Fitting a nanobody to a helix and a neighboring strand

A surface that mixes hydrocarbon with polar groups poses a chemical problem: a binder must cover the greasy side chains without stripping water from charges that it cannot pair. The site here, on a nucleotidyltransferase domain-containing protein from Bacillota, set leucines and a valine among glutamates, glutamines and a serine. All structures and effects on binding were computational judgments from a predicted interface, not measurements.

The target sequence was: MLGVESIKDQNILELLSKIQEELLKLFGNKLKNTILYGSYARLENTSDSDIDIMVLVDEENRDLRQYEDRITDIMVDLSLEYDVVVSIISESYEVYKGHSDILPFFNNVKKEGVTLYG

The starting nanobody was: QVQLVETGGGLVQPGGSLRLSCTASGYTFDKLPMNWVRQAPGKGLEWLSGIFPSSDTGYYVDSVKGRFTISRDNAKNTLYLQMNSLQPDDTAVYFCARSPLIGASELGAAYWGQGTQVTVSS

Modelled complex:
Amino acid sequence: MLGVESIKDQNILELLSKIQEELLKLFGNKLKNTILYGSYARLENTSDSDIDIMVLVDEENRDLRQYEDRITDIMVDLSLEYDVVVSIISESYEVYKGHSDILPFFNNVKKEGVTLYG
Amino acid sequence: QVQLVETGGGLVQPGGSLRLSCTASGYTFDKLPMNWVRQAPGKGLEWLSGIFPSSDTGYYVDSVKGRFTISRDNAKNTLYLQMNSLQPDDTAVYFCARSPLIGASELGAAYWGQGTQVTVSS
């Protein structure tokens, strides 16, 4: 299991902390987990790699729509500030928990992801 | 070399107050979150509070909300924890920790202080 301490790039560590700060402001106590996945979580990243984030929220999927514009603002603002593409997807915590052994994408996140919050 | 040094611990009666300080050297204190963590006798580490570098807003574990206040003075490279209404179960060694994380089940901190003892006893 890789942890965040394996990431040595200070620019990326600062970016991860800023992402988490914005997500806590956005979701408050509904924020259950923040998970880094993809090439950074596997330590296979290059200088062109995206930062891939999954956010698990105590909301039903249909209600997550209300956050889409604000999540987009976070992604755009931080991508510009840090010159790295930031991809944030939100998912219902209960849906993820119920399907993480079944759906290939959720299973990959469960196996490879680095928990940043929760 | 990054070093974190905690001070301000001691013996206090129940209901009393202490202010802990954590002074950093060897890095830019204003770039990553800082955290307070404690370890009670015979227990594991417990995350208490964290603060992001660009904000005065602290985050807290429920058991200390309203009693503890985290603050940061980036010009002095110093982190503080004001602890009020202390009770015997607050007895622990208190550590500051630098991490990109706040409130995670595992901080992954690369740098920890040596700790300062807080004892709450009548």
């Amino acid at each position: 299991m890789l942890g965040v301490e394996s990431i040595k790039d200070q620019n990326i560590l600062e970016l991860l902390s800023k992402i988490q700060e914005e997500l806590l402001k956005l979701f408050g106590n509904k924020l259950k987990n923040t998970i880094l996945y993809g090439s950074y979580a596997r330590l296979e990243n290059t200088s062109d790699s995206d930062i891939d984030i999954m956010v698990l929220v105590d909301e039903e999927n249909r209600d997550l729509r209300q956050y889409e514009d604000r999540i987009t603002d976070i992604m755009v603002d931080l991508s510009l500030e840090y010159d790295v593409v930031v991809s944030i997807i939100s998912e219902s915590y209960e849906v993820y928990k119920g399907h993480s052994d079944i759906l290939p994408f959720f299973n990959n996140v469960k196996k490879e992801g680095v928990t940043l919050y929760g | 070399q990054v070093q974190l040094v905690e001070t301000g611990g001691g013996l206090v009666q129940p209901g009393g107050s202490l202010r802990l300080s954590c002074t950093a050297s060897g890095y830019t204190f204003d770039k990553l979150p800082m955290n307070w963590v404690r370890q009670a006798p015979g227990k594991g580490l417990e995350w208490l509070s964290g603060i992001f570098p660009s904000s005065d807003t602290g985050y807290y574990v429920d058991s200390v909300k309203g009693r503890f206040t985290i603050s940061r003075d980036n010009a002095k490279n110093t982190l503080y924890l004001q602890m009020n209404s202390l009770q015997p179960d607050d007895t622990a060694v208190y550590f500051c920790a630098r991490s990109p994380l706040i409130g995670a089940s595992e901080l992954g901190a690369a740098y920890w202080g040596q700790g300062t003892q807080v004892t709450v006893s009548s």

Residues are numbered sequentially along each chain, not by an antibody convention. At first, the binder's CDR1 loop placed L32 and P33 against target L13, E14 and S17. In CDR2, F52 and Y59 gathered around target L24, while in CDR3, P100, L101 and A104 together covered target V4, L13 and L116. Every mutation was made in the binder, on the best design so far, called the parent sequence.

Versus the parent sequence, F to I at position 52 with R to G at position 98 was predicted to bind worse. F52 had rested on target Q20, E21 and L24, whereas R98 in CDR3 only grazed target Q10. The variant could not be placed reliably, and neither mutation could be blamed alone.

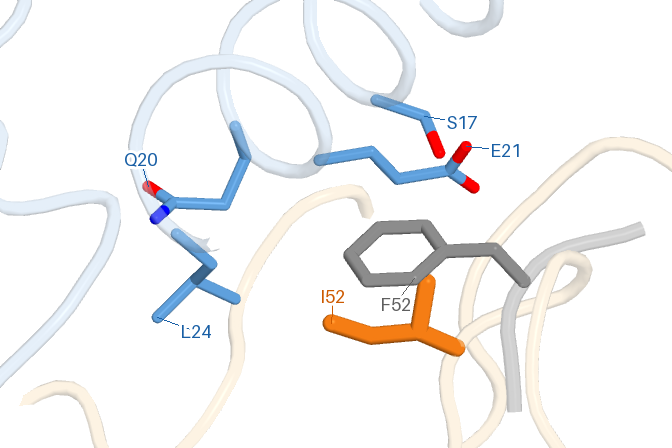
F to I at position 52 is shown near target S17, Q20, E21 and L24, with the old side chain gray, the new one orange and the target residues blue. Dashes in these pictures mark polar contacts in a single prediction; the description keeps to bonds found in a majority of the models.

Against the parent sequence, the variant with P to L at position 100 and I to L at position 102 lost heavily on predicted affinity. P100 had met target V4 and L13, and I102 had brushed target L116 and Y117. No dependable binding mode remained to explain the loss.

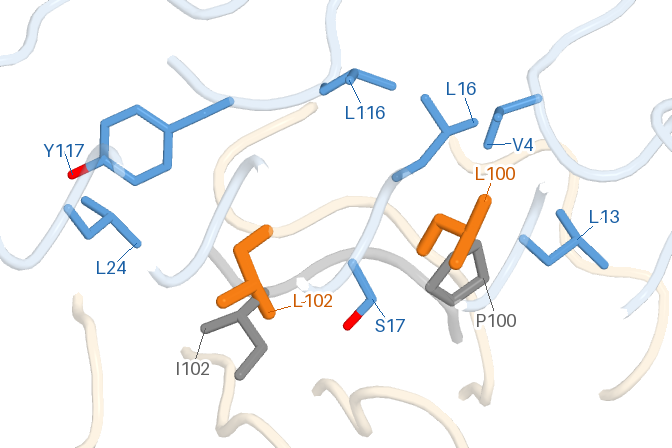
Leucines replace P100 and I102 near target V4, L13, L116 and Y117.

The mutant with P to Y at position 100 was expected to bind more avidly than the parent sequence, and replaced it. Y100 lay against target L13 and E14, and its backbone hydrogen-bonded to target S17. The nanobody shifted, giving up the CDR1 contacts, while L101 gained target L16 and Q20 and the I102 backbone bonded to that same glutamine. The benefit probably came from reseating CDR3 along the helix as well as from the ring itself.

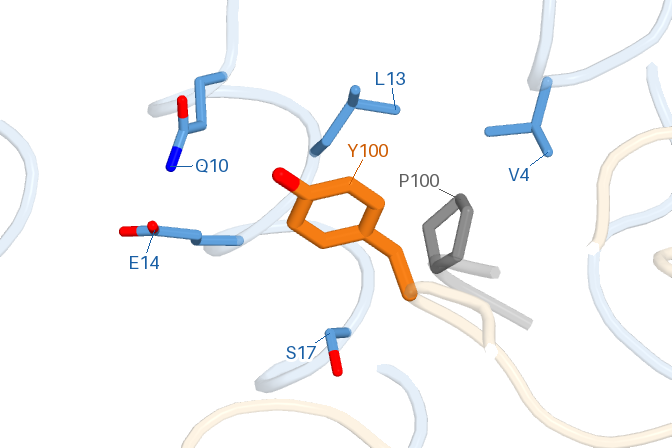
P to Y at position 100 is shown with target V4, Q10, L13, E14 and S17.

Versus this new parent, G to A at position 103 was predicted to bind worse. The glycine had no lasting contact, and alanine reached target Y117. However, L101 lost target L16, and binder S105 lost its packing and hydrogen bond with target T115. The added methyl group apparently disturbed its neighbors in CDR3.

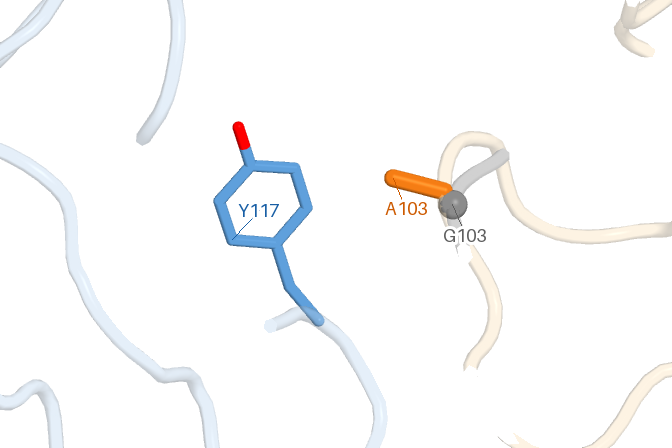
G to A at position 103 is shown beside target Y117.

The variant with Y to P at position 100 and I to V at position 102 lost by a wide margin on computed affinity. The pose shifted, with proline back on target V4 and L13 and binder P33 back on target S17. The shorter valine kept the backbone bond to target Q20 but missed target L24, and S105 lost its bonds to the target strand.

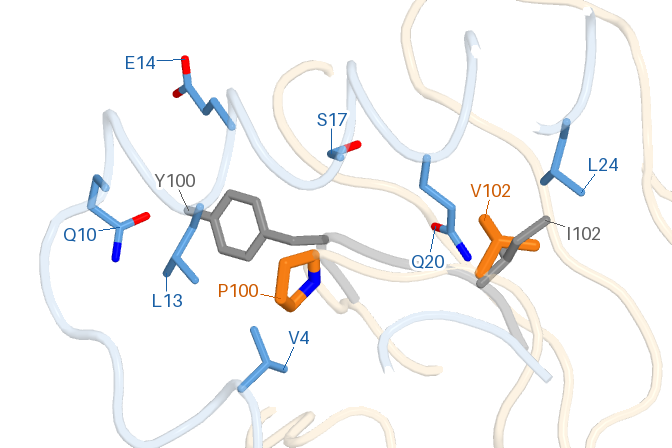
Y to P at position 100 and I to V at position 102 appear with target L13, E14, Q20 and L24.

The mutant with L to F at position 101 and I to L at position 102 was expected to bind less avidly than the parent. F101 kept leucine's partners, target V4, L16, Q20 and L116, and added L13 and S17. Binder E106 also reached the target strand, but L102 lost target L24 and S105 lost both hydrogen bonds.

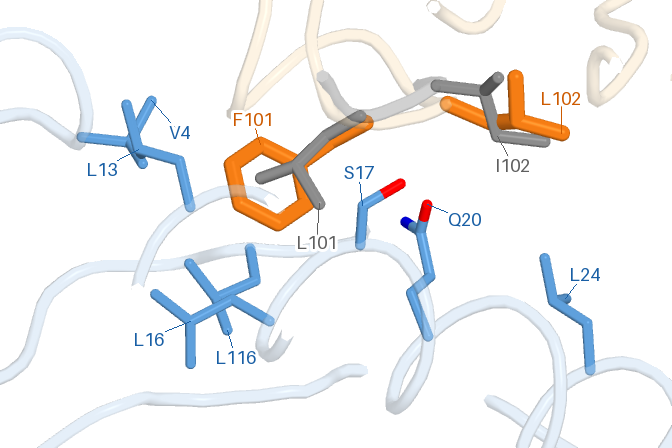
L to F at position 101 and I to L at position 102 appear with target V4, L16, Q20, L24 and L116.

Versus the parent, Y to G at position 100 was predicted to bind far worse. Glycine left nothing to lay against target L13 and E14, and no credible pose emerged. Its flexible backbone may also have loosened the loop.

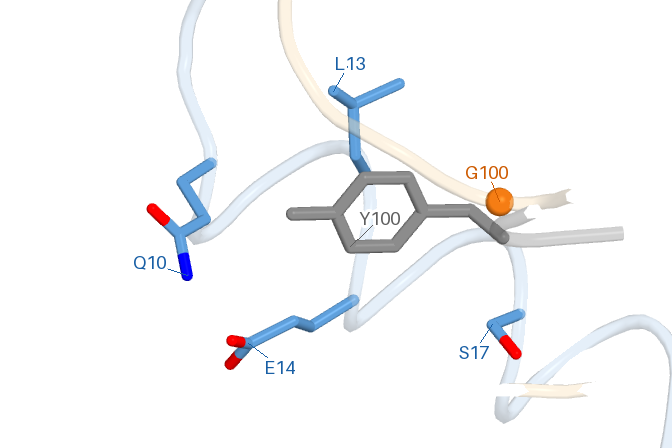
Y to G at position 100 is overlaid on the parent's pose near target L13, E14 and S17.

The variant with Y to L at position 100 and I to N at position 102 lost badly on modelled affinity. It removed the ring from target L13 and E14 and put an amide where hydrocarbon had met target L24. Its placement was uncertain, and either change could have contributed.

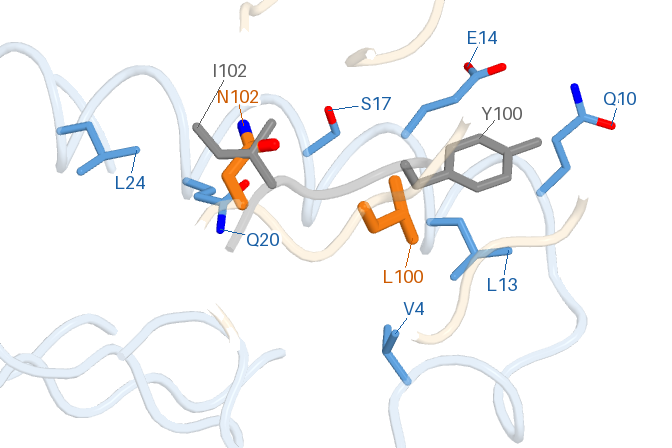
Y to L at position 100 and I to N at position 102 are overlaid on the parent's pose near target L13, E14, Q20 and L24.

The mutant with L to F at position 101 alone was expected to bind much as the parent did, and was not kept. The ring again added target L13 and S17, while S105 lost its bond to target T115. This hydrophobic patch seemed to accept extra bulk without rewarding it.

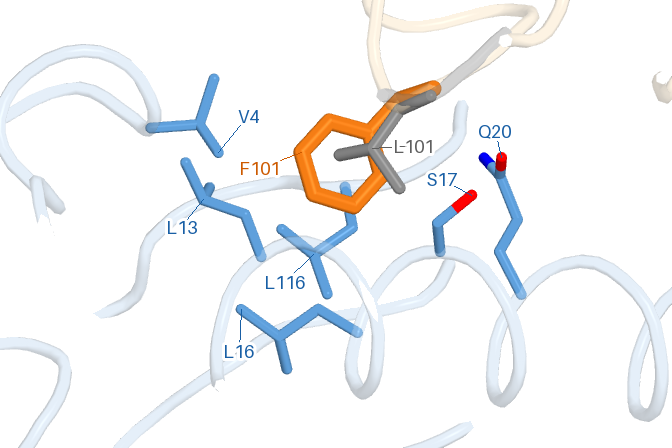
L to F at position 101 is shown among target V4, L13, L16, S17, Q20 and L116.

Versus the parent, I to L at position 102 alone was predicted to bind worse. The backbone bond to target Q20 survived, but contact with target L24 vanished, and binder S105 and E106 each lost some packing. Since these residues are isomers, the placement of isoleucine's branch probably mattered. This also implicated L102 in its earlier pairing with F101.

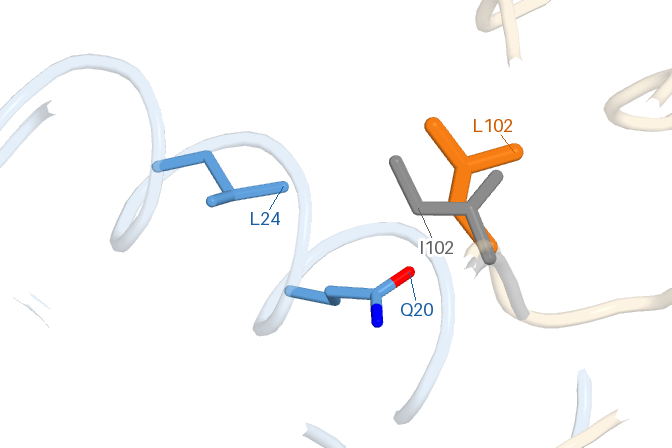
I to L at position 102 is shown with target Q20 and L24.

The variant with I to N at position 102 lost heavily on predicted affinity and had no trustworthy pose. Asparagine is close to isoleucine in size, but its amide needs hydrogen-bond partners, which the side chain of target L24 could not supply. That mismatch was a likely cause.

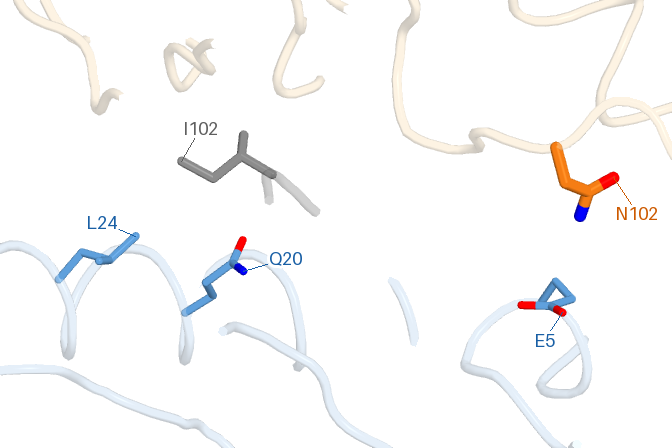
I to N at position 102 is overlaid on the parent's pose with target E5, Q20 and L24.

The mutant with I to L at position 102 and E to G at position 106 was expected to bind about as well as the parent, which was retained. L102 again missed target L24, G106 only skimmed target V4 where glutamate had packed, and S105 lost its bonds. Glycine apparently offset the leucine penalty, though the contacts did not show how.

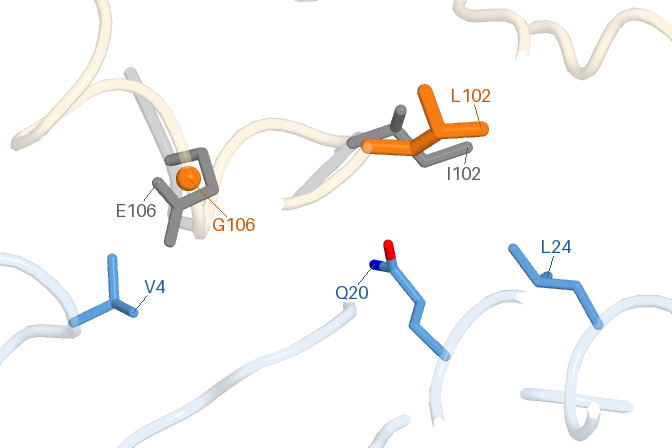
I to L at position 102 and E to G at position 106 appear with target V4, Q20 and L24.

Versus the parent, Y to P at position 100 with L to F at position 101 was predicted to bind worse. In a shifted pose, proline kept target L13 and the bond to target S17 but lost E14. F101 merely matched leucine's contacts, and S105 lost its bonds. Because F101 alone had been neutral, removing tyrosine was the likelier cause.

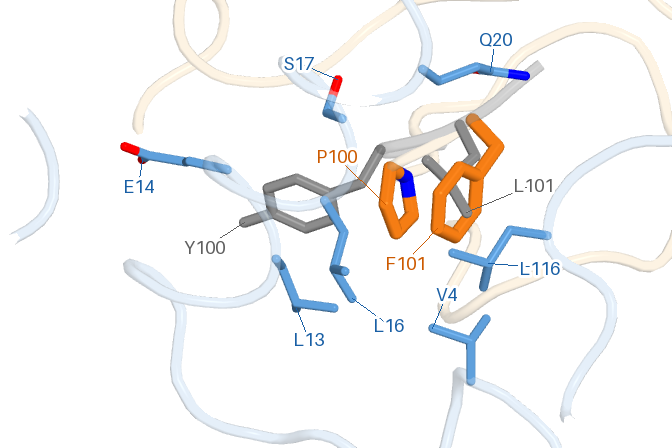
Y to P at position 100 and L to F at position 101 appear with target L13, E14, L16 and L116.

The variant with S to G at position 105 tied on computed affinity and was not carried forward. Serine had nestled against target T115 and L116 and hydrogen-bonded to both backbones, whereas glycine scarcely reached T115. Those bonds therefore seemed to contribute little, perhaps because water could replace them, and their loss was a weak explanation for earlier setbacks.

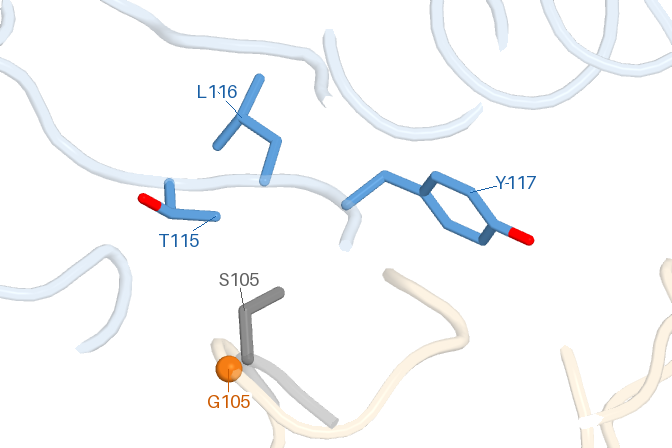
S to G at position 105 is shown beside target T115, L116 and Y117.

The mutant with Y to F at position 100 was expected to bind less avidly than the parent. Phenylalanine preserved target L13 and the backbone bond to target S17, but traded target E14 for Q10. Tyrosine's hydroxyl may have suited the polar surroundings of the glutamate, although no hydrogen bond from it was evident.

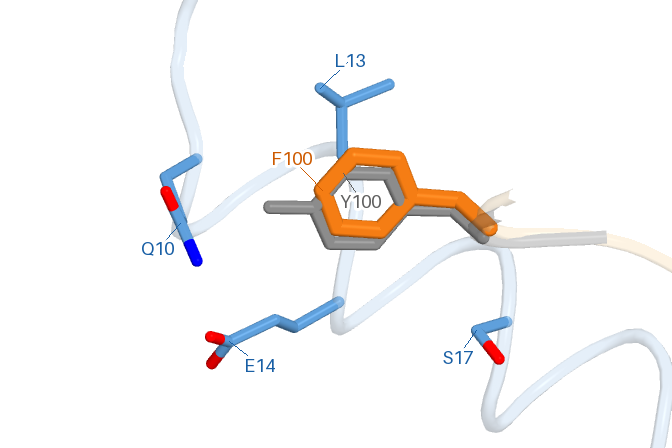
Y to F at position 100 is shown with target Q10, L13, E14 and S17.

Versus the parent, Y to D at position 59 with I to L at position 102 was predicted to bind worse. Both original residues had covered target L24, and neither replacement held a steady contact. The nanobody shifted, and new hydrogen bonds from binder S54 to target E21 and K25 apparently did not repay the lost packing.

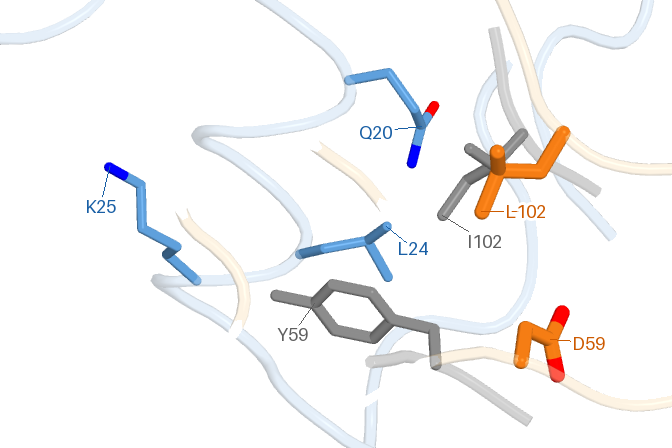
Y to D at position 59 and I to L at position 102 appear with target Q20, L24 and K25.

The variant with F to N at position 52 lost severely on modelled affinity and could not be positioned with confidence. The ring had spanned target Q20, E21 and L24. Even glutamine and glutamate offer hydrocarbon stems for packing, and a small amide presumably could not cover them.

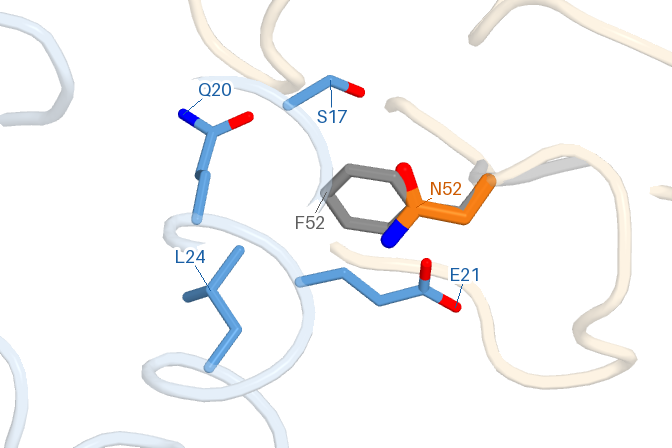
F to N at position 52 is overlaid on the parent's pose near target Q20, E21 and L24.

The mutant with S to P at position 105 and A to V at position 110 was expected to bind far more avidly than the parent, and was adopted. Proline gave up serine's hydrogen bonds but stayed against target T115. Binder G103 formed a bond between its backbone and that of target G118, A104 settled on target L116, and E106 moved its packing from target V4 to G3, while binder A109 left target E5. Proline may have stiffened CDR3 in a suitable shape. Position 110 made no steady contact before or after, but an indirect contribution from valine could not be excluded.

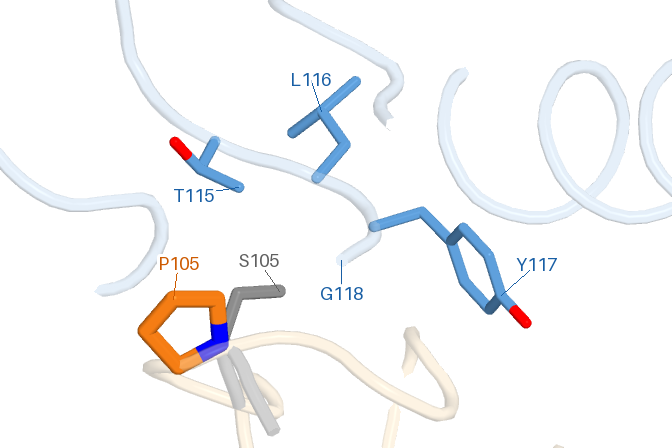
S to P at position 105 is shown with target T115, L116, Y117 and G118.

The best design carried Y100, P105 and V110, had a confidently modelled interface, and was predicted to bind far better than the start. Its sequence was: QVQLVETGGGLVQPGGSLRLSCTASGYTFDKLPMNWVRQAPGKGLEWLSGIFPSSDTGYYVDSVKGRFTISRDNAKNTLYLQMNSLQPDDTAVYFCARSYLIGAPELGAVYWGQGTQVTVSS

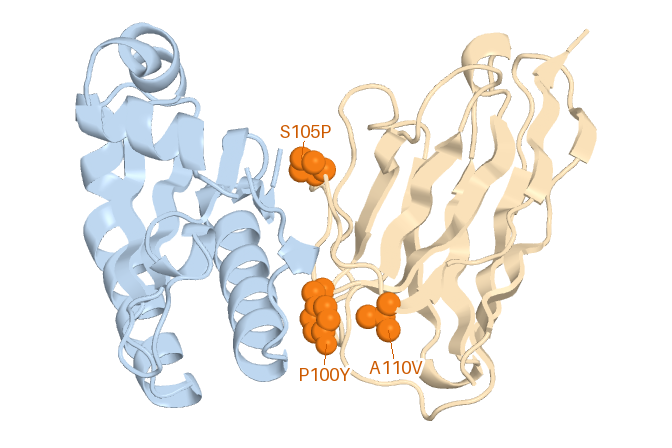
The final complex is shown with the target pale blue, the binder pale orange and the side chains changed from the start as orange spheres.

For this target, the predictions favored a binder that laid aromatic and aliphatic side chains along the helix while its backbone bonded to target S17 and Q20. Binder position 100 did best with tyrosine over target L13 and E14, and position 101 accepted leucine or phenylalanine among target V4, L16 and L116. Target L24 was best covered by binder F52, Y59 and I102, although Y59 was never tested alone. Near the strand, the predictions favored glycine at binder position 103 and proline at 105, the latter tested only with V110. They disfavored asparagine at 52 or 102, removal of the ring or hydroxyl at 100, and a methyl group at 103, and they usually penalized even the exchange of isoleucine for leucine at 102.